# Substitutions at the interface between a minibinder and an anti-anti-sigma factor

The starting design is an 86-residue minibinder that lays two helices against an anti-anti-sigma factor from Mycolicibacterium. Every structure and binding effect described here is computed, and none is measured.

Target sequence: MSTAWQSATVVRISAGGEVDAANSERLARYVFRYGANCRHLILDLSGVEFFAVDAFSTLRTIGHRCATAQVNWTLIPSRAVSRVLTLADPRGVLLSDALIAS

Starting binder sequence: SVAEIERKIRQAKQLLQNLKDFLQEVKAELADVRENGNVPEGVTPEEEIEELKEMIRDLRALIRQAKASIARLKAELRRERRRSGQ

Modelled complex:
Amino acid sequence: MSTAWQSATVVRISAGGEVDAANSERLARYVFRYGANCRHLILDLSGVEFFAVDAFSTLRTIGHRCATAQVNWTLIPSRAVSRVLTLADPRGVLLSDALIAS
Amino acid sequence: SVAEIERKIRQAKQLLQNLKDFLQEVKAELADVRENGNVPEGVTPEEEIEELKEMIRDLRALIRQAKASIARLKAELRRERRRSGQ
Repeated sequence: MSTAWQSATVVRISAGGEVDAANSERLARYVFRYGANCRHLILDLSGVEFFAVDAFSTLRTIGHRCATAQVNWTLIPSRAVSRVLTLADPRGVLLSDALIAS
Repeated sequence: SVAEIERKIRQAKQLLQNLKDFLQEVKAELADVRENGNVPEGVTPEEEIEELKEMIRDLRALIRQAKASIARLKAELRRERRRSGQ
């Protein structure tokens, strides 16, 4: 479901399928473990087909950790993720300093 | 920890309220389109009505998820308080 690309400065972490209450904390822990010491995180959710509200809350946690660590991050949404972002954060203010790719 | 779970509950309640507020906003927009035909350029009133209805269905689903998440977190908080000697 998730993949990691590790480098000294940029890491790409990918997930697909469903992200919900059952696995969203696991995704966050994965990101924190394998995203340590990067300067830029690319969180690739383009393969996600279902995205629950619990998963949106996990994105907020990831964004907060990135801001605290002064790590830039890019979110690559799928259609399912984008729909939840639009409805849960219509003003685009809840994901700390995320660069959201189309 | 008890404090971390409490923080998650506060955030989930805030999100639930934000979803409810946006749902009311979308419902008001739907009523306005039906009554006055106010729509974005390049969209028919019928197309906008169907999009707003879809948004309402999706918002209701997200609200249900947020309520379920809060209920689960409250149960987790009770377990954590017992484990910590409360």

On the binder's first helix, Leu15 rests against target Val53 and Phe56, Leu19 against target Ala88, and Phe22 against target Leu87 and Pro90. From the second helix, Met55, Asp58, Leu59 and Leu62 also gather around target Leu87, while binder Gln65 lies over target Ala52 and Val53 and hydrogen-bonds to the Val53 backbone.

Charged contacts accompany this packing. Binder Lys8 pairs with target Glu25, and binder Glu51 and Asp58 with target Arg83. Target Asp54 receives a salt bridge from binder Arg72 and a hydrogen bond from binder Ser69. Each candidate below is compared with the parent sequence, meaning the best design up to that point.

## Leu62Tyr and Ser69Asn

The candidate carrying Leu62Tyr and Ser69Asn is predicted to bind far worse, and no reliable complex emerges. Tyrosine may be too bulky for the place where Leu62 meets target Leu87, and asparagine may not reproduce the serine's hydrogen bond to target Asp54. Either substitution could be responsible.

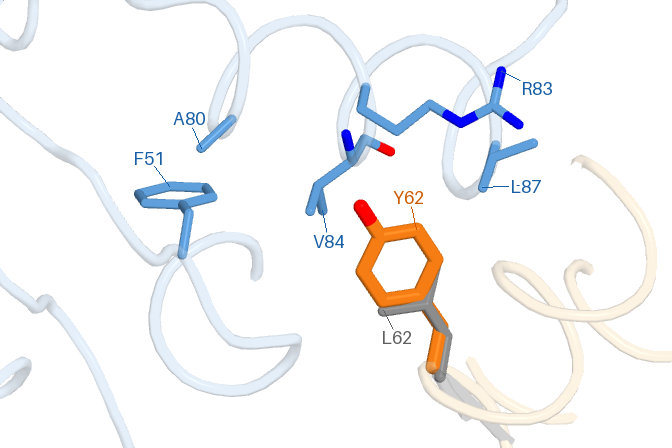
Leu62Tyr overlaid on the parent's pose near target Arg83, Val84 and Leu87, with the old side chain in gray, the new one in orange and target residues in blue. These views use one predicted model apiece and draw its polar contacts as dashes; a bond that most other predictions lack is treated as absent in the text.

## Leu15Lys and Phe22Val

Together, Leu15Lys and Phe22Val are predicted to be severely damaging. The model cannot place this binder with confidence, so any explanation rests on the parent's contacts. Lysine would bring a charge to the nonpolar surface of target Val53 and Phe56, while valine is probably too short to span target Leu87 and Pro90 as the ring does.

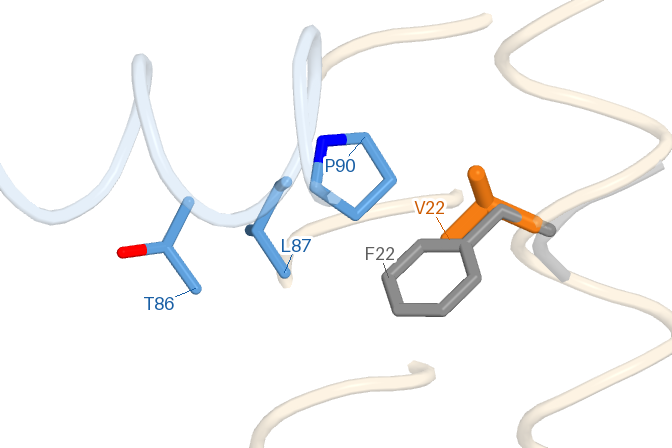
Phe22Val superposed on the parent's pose beside target Thr86, Leu87 and Pro90.

## Leu59His and Ala66Gly

With Leu59His and Ala66Gly, the design is much less likely to bind, by the model, and has no dependable position on the target. Histidine puts a polar ring where leucine lay against target Leu87. Binder Ala66 only grazes target Val53, but glycine tends to loosen a helix, so it may add a cost of its own.

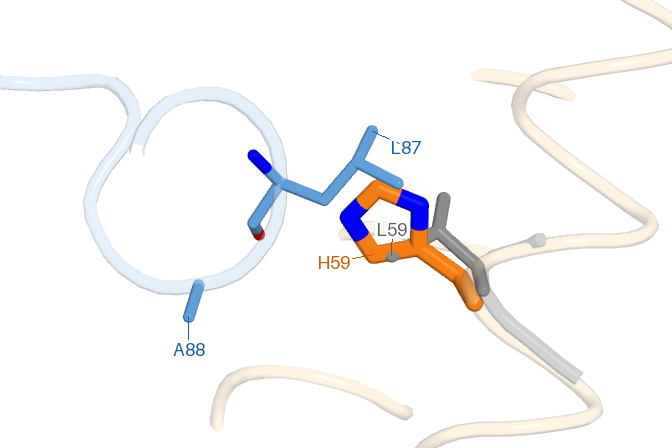
Leu59His in the parent's pose, with target Leu87 and Ala88.

## Arg7Gln and Leu73Lys

The pair Arg7Gln and Leu73Lys is predicted to be advantageous. Binder position 7, on the first helix, makes no lasting target contact with either side chain. Leu73 on the second helix makes none either, but lysine there forms a salt bridge with target Asp54, joining binder Ser69 and Arg72 around that carboxylate. The added charge pair is the likelier source of the gain, although it is not tested alone. Both substitutions enter the parent sequence.

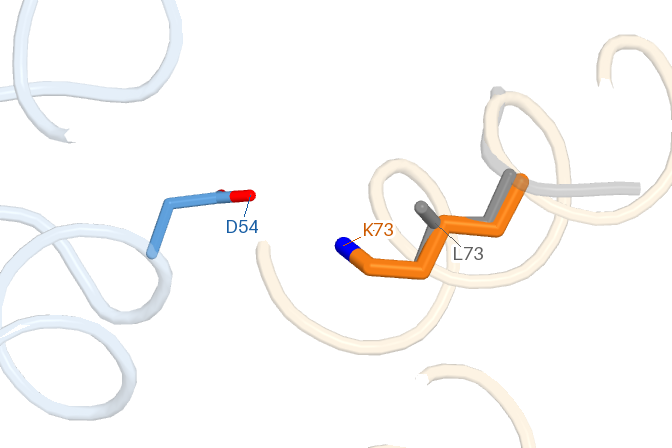
Leu73Lys and target Asp54.

## Leu15Ser and Leu62Met

Combining Leu15Ser with Leu62Met gives a candidate predicted to bind much worse, with no trustworthy bound structure. In the current parent, Leu15 touches target Val53, Phe56 and Ala88, a nonpolar patch that a small, polar serine would probably leave uncovered. Methionine keeps position 62 hydrophobic beside target Leu87, though with a different shape and more flexibility.

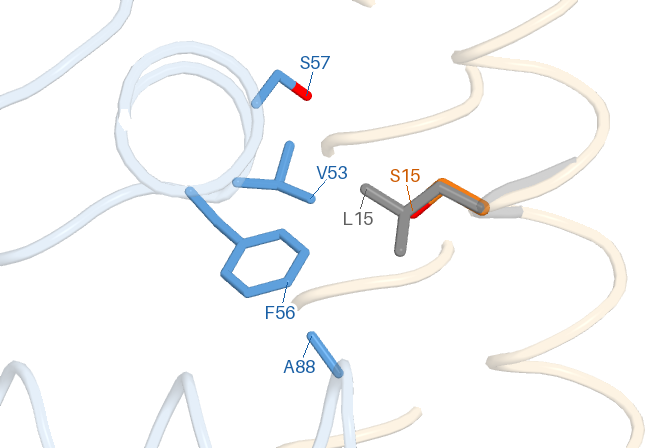
Leu15Ser placed on the parent's pose among target Val53, Phe56, Ser57 and Ala88.

## Leu15Ser and Leu59Met

Paired instead with Leu59Met, Leu15Ser again gives a candidate far less likely to bind, by the model, and its placement is uncertain. This time methionine replaces a different leucine in contact with target Leu87. The shared serine suggests that lost packing at binder position 15 matters in both candidates, but neither methionine can be assumed harmless.

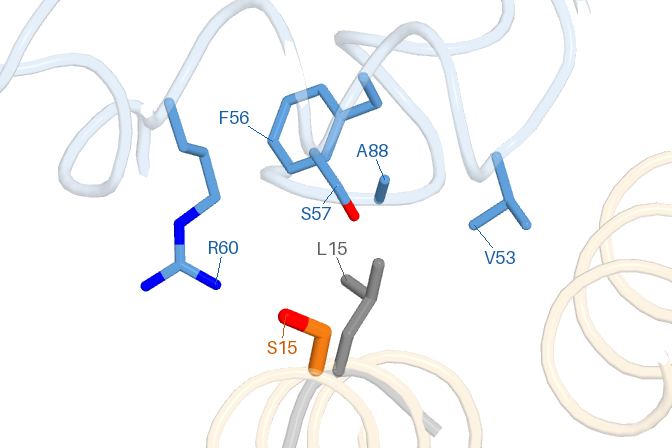
Leu15Ser overlaid on the parent's pose, with target Val53, Phe56, Arg60 and Ala88.

## Glu51Gln and Glu54Lys

The substitutions Glu51Gln and Glu54Lys are predicted to be highly damaging, leaving no credible complex. In the parent, binder Glu51 forms a salt bridge with target Arg83, and binder Glu54 brushes the same arginine. Neutralizing one acid and reversing the other's charge plausibly removes an attraction and introduces a repulsion along this stretch of the second helix.

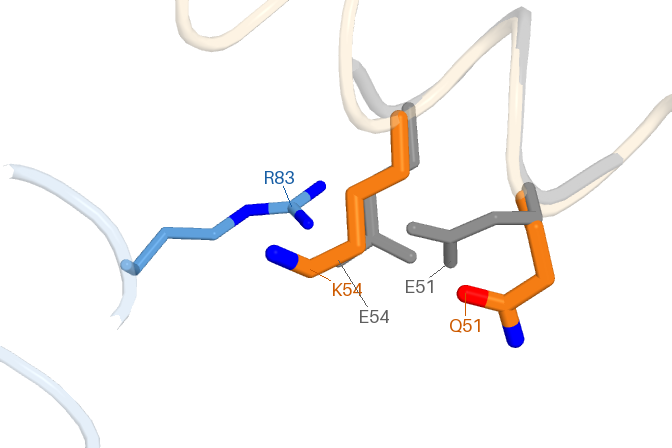
Glu51Gln and Glu54Lys superposed on the parent's pose near target Arg83.

## Gln14Glu and Glu54Ser

The candidate with Gln14Glu and Glu54Ser is predicted to bind better. Gln14 has no persistent partner, whereas glutamate forms a salt bridge with target Arg60, and neighboring binder Gln11 now rests against that arginine too. On the second helix, Ser54 replaces a marginal contact with a hydrogen bond to target Arg83. Each substitution offers an oxygen-bearing side chain to an arginine, and their contributions cannot be separated. Both are carried forward in the parent sequence, alongside Gln7 and Lys73.

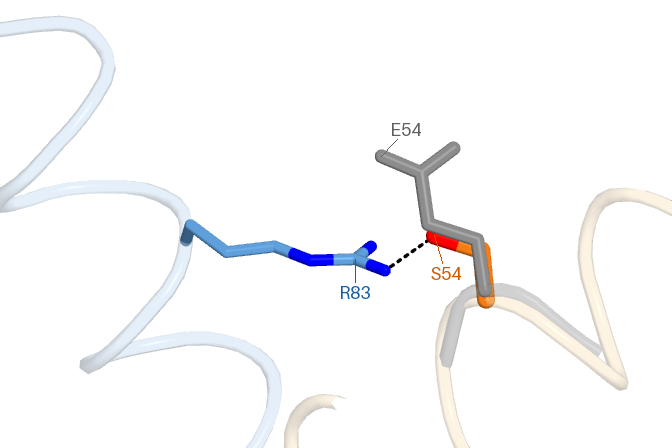
Glu54Ser and target Arg83.

## Gln11Asp and Ser84Thr

Gln11Asp with Ser84Thr is predicted to be tolerated, with no clear change, and the parent sequence is retained. The shorter aspartate makes only glancing contact with target Arg60, so its complementary charge yields no salt bridge. Binder position 84 has no regular contact before or after. Elsewhere, binder Glu76 comes close to the like-charged target Glu25, without an evident net penalty.

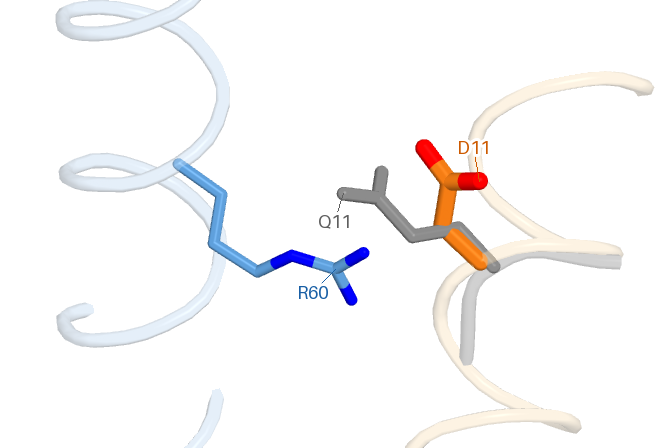
Gln11Asp beside target Arg60.

## Gln65Arg and Ala66Leu

Introducing Gln65Arg and Ala66Leu makes binding far less likely, by the model, which finds no convincing arrangement. In the parent, both positions lie against target Val53, and Gln65 also touches target Ala52 and bonds to the Val53 backbone. Two larger side chains may crowd this close approach, and arginine may not preserve the geometry of the hydrogen bond.

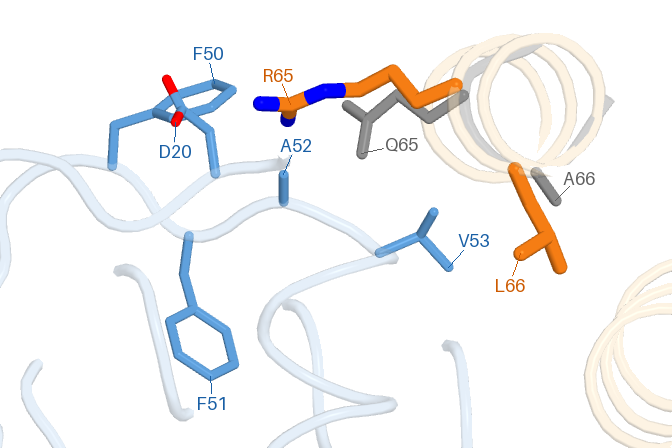
Gln65Arg and Ala66Leu in the parent's pose, near target Phe50, Ala52 and Val53.

## Phe22Leu and Thr44Arg

The candidate bearing Phe22Leu and Thr44Arg is predicted to bind worse. Leu22 keeps the contact with target Leu87 but loses target Pro90, while position 44, in a binder loop, engages the target in neither form.

The rest of the interface also shifts. Binder Leu15 trades target Val53 for Ala88, and binder Leu62 picks up Val53. Binder Met55 leaves target Leu87, and the bridge from binder Lys8 to target Glu25 disappears. Loss of the aromatic ring is the more plausible cause, although an effect of the loop arginine is not excluded.

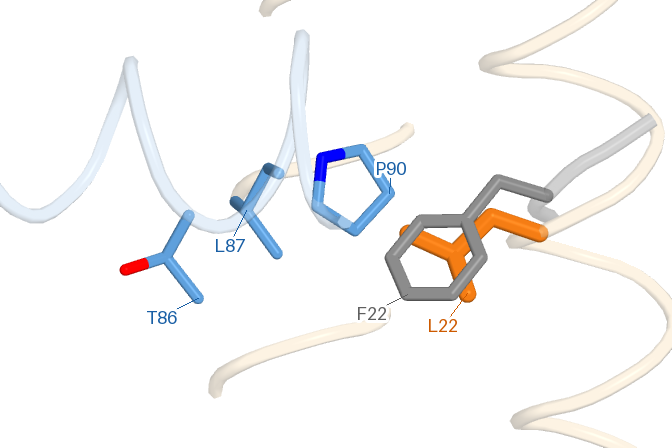
Phe22Leu with target Thr86, Leu87 and Pro90.

## Phe22Leu and Asp58Asn

When Phe22Leu is accompanied by Asp58Asn, the result is predicted to be severely damaging, and the binder cannot be reliably positioned. Asp58 ordinarily touches target Leu87 and pairs with target Arg83, and asparagine has a similar size but no charge. The larger loss than in the preceding candidate suggests that this salt bridge matters, at least once the ring at position 22 is gone.

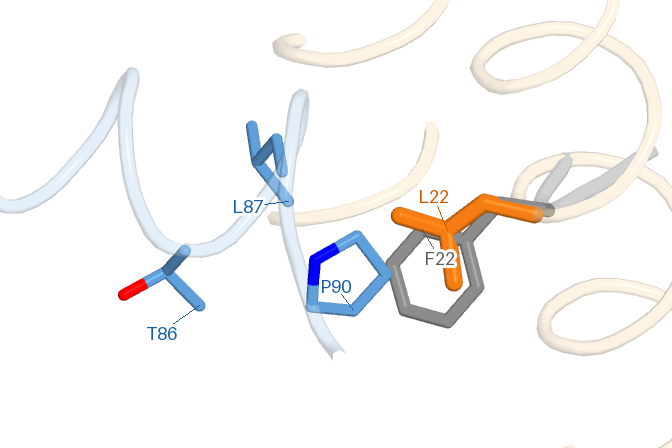
Phe22Leu overlaid on the parent's pose beside target Thr86, Leu87 and Pro90.

## Leu62Trp and Gln65Asn

Leu62Trp and Gln65Asn produce a candidate predicted to bind far worse, with no well-defined complex. Tryptophan may overfill the space beside target Leu87, as proposed for tyrosine. Asparagine retains the amide of Gln65 but is one carbon shorter and may fall short of the backbone of target Val53.

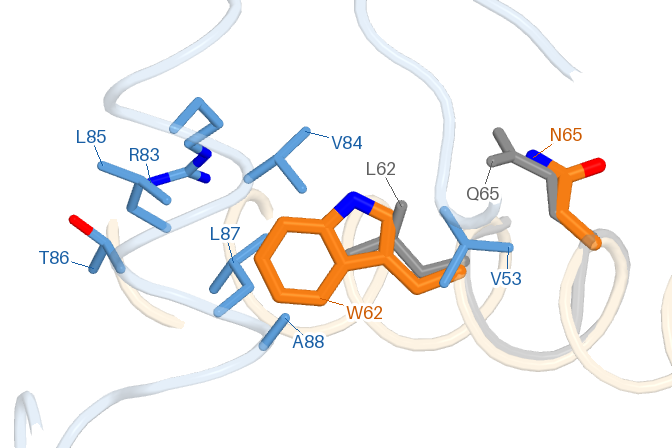
Leu62Trp and Gln65Asn superposed on the parent's pose, with target Val53 and the stretch from Arg83 to Ala88.

## Leu15Val and Phe22Trp

The combination of Leu15Val and Phe22Trp is much less likely to bind, by the model, and its orientation is unresolved. Both positions remain hydrophobic, which points to shape as the difficulty. Valine has less reach toward target Val53 and Phe56 and suits a helix less well, while tryptophan may fit poorly over target Leu87 and Pro90.

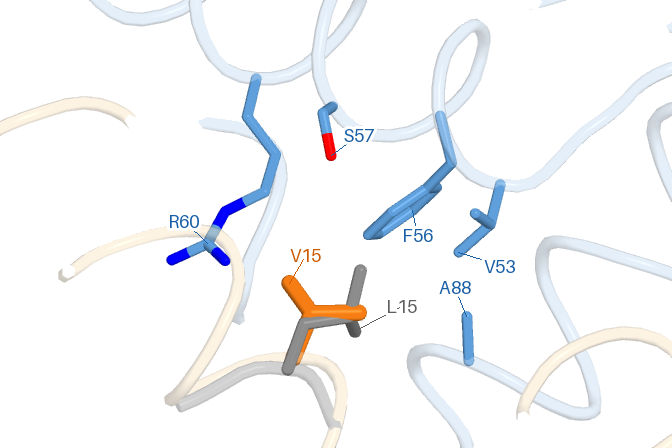
Leu15Val placed on the parent's pose near target Val53, Phe56 and Ala88.

## Leu19Ala and Asp58Pro

Leu19Ala together with Asp58Pro is predicted to be very damaging, and no dependable structure of the complex results. Alanine removes most of the side chain that meets target Ala88. Proline cannot form the salt bridge to target Arg83 and, lacking a backbone amide hydrogen, may also distort the second helix where it passes target Leu87.

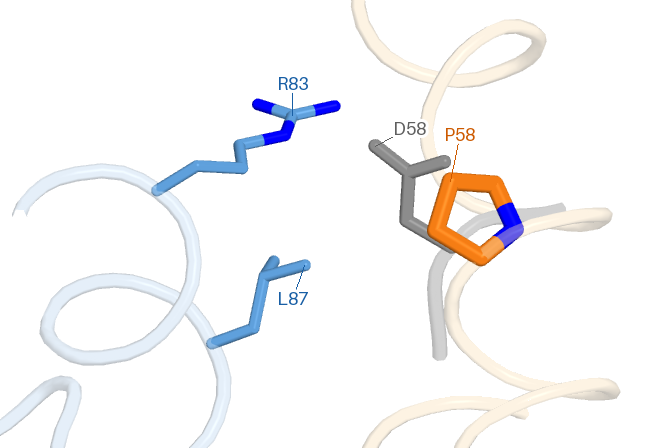
Asp58Pro in the parent's pose, with target Arg83 and Leu87.

## Phe22Pro and Lys73Ala

With Phe22Pro and Lys73Ala, the design is predicted to bind much worse. Neither new residue holds a target contact, so position 22 gives up target Leu87 and Pro90, and position 73 gives up its bridge to target Asp54. Binder Gln11 and Ala66 also lose target Arg60 and Val53, respectively. New contacts from binder Leu15 to target Ala88 and binder Leu62 to target Val53 apparently do not compensate, and proline may additionally disturb the first helix.

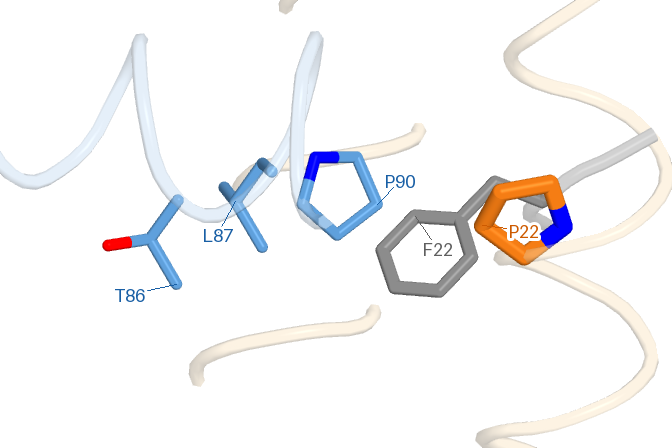
Phe22Pro with target Thr86, Leu87 and Pro90.

## Leu59Met and Leu62Ile

The substitutions Leu59Met and Leu62Ile are predicted to be strongly damaging. Both new residues still touch target Leu87, and Ile62 adds target Val53, so the local contacts do not explain the result. Elsewhere, binder Lys8 loses its bridge to target Glu25, while binder Gln11 and Asp58 lose their packing against target Arg60 and Leu87, respectively. Altered shapes at the center may change how the helices sit.

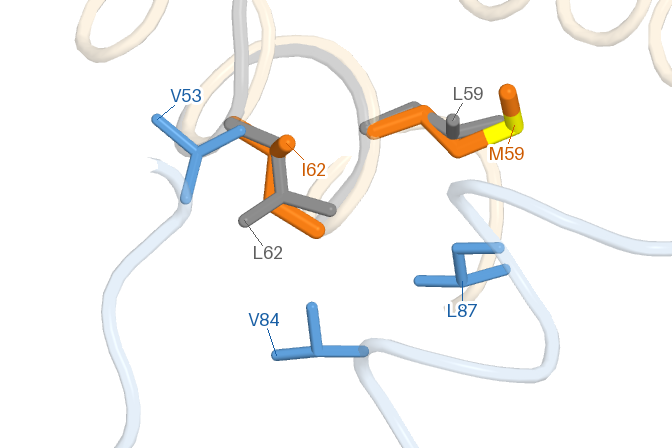
Leu59Met and Leu62Ile near target Val53, Val84 and Leu87.

## The final design and the preferences of the target

The best design overall carries Arg7Gln, Gln14Glu, Glu54Ser and Leu73Lys. It is predicted to bind better than the starting design, and its interface is modelled with confidence.

Final binder sequence: SVAEIEQKIRQAKELLQNLKDFLQEVKAELADVRENGNVPEGVTPEEEIEELKSMIRDLRALIRQAKASIARKKAELRRERRRSGQ

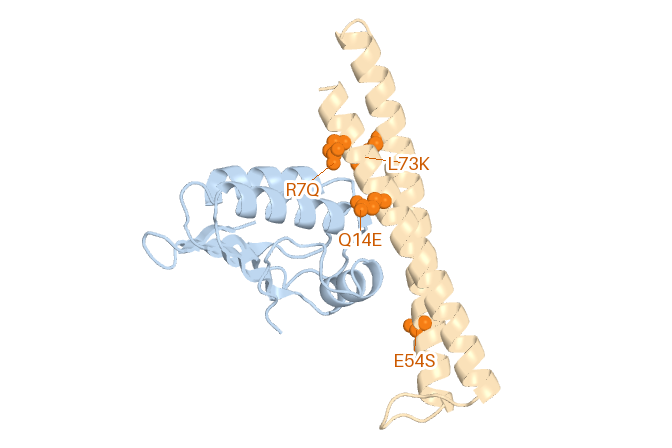
The final complex, with the target in pale blue, the binder in pale orange and the side chains that differ from the start as orange spheres.

The predictions favor a closely fitted hydrophobic center. Binder Leu15 covers target Val53 and Phe56, Leu19 meets target Ala88, and Phe22 spans target Leu87 and Pro90, with binder Met55, Leu59 and Leu62 completing the enclosure of Leu87. Beside target Val53, they favor retaining the backbone hydrogen bond of binder Gln65 and the small side chain of Ala66.

Around this center, the predicted gains accompany added polar contacts with charged target residues. The favored binder offers Lys8 to target Glu25 and Glu14 to target Arg60. It meets target Asp54 with Ser69 and the basic Arg72 and Lys73, and target Arg83 with Ser54 and the acidic Glu51 and Asp58.

Because the substitutions come in pairs, preferences at single positions remain inferences. Within that limit, the predictions argue against polar or resized side chains in the center, even seemingly conservative ones, against proline or glycine within the contacting helices, and against making the surface opposite target Arg83 basic or removing its salt bridges.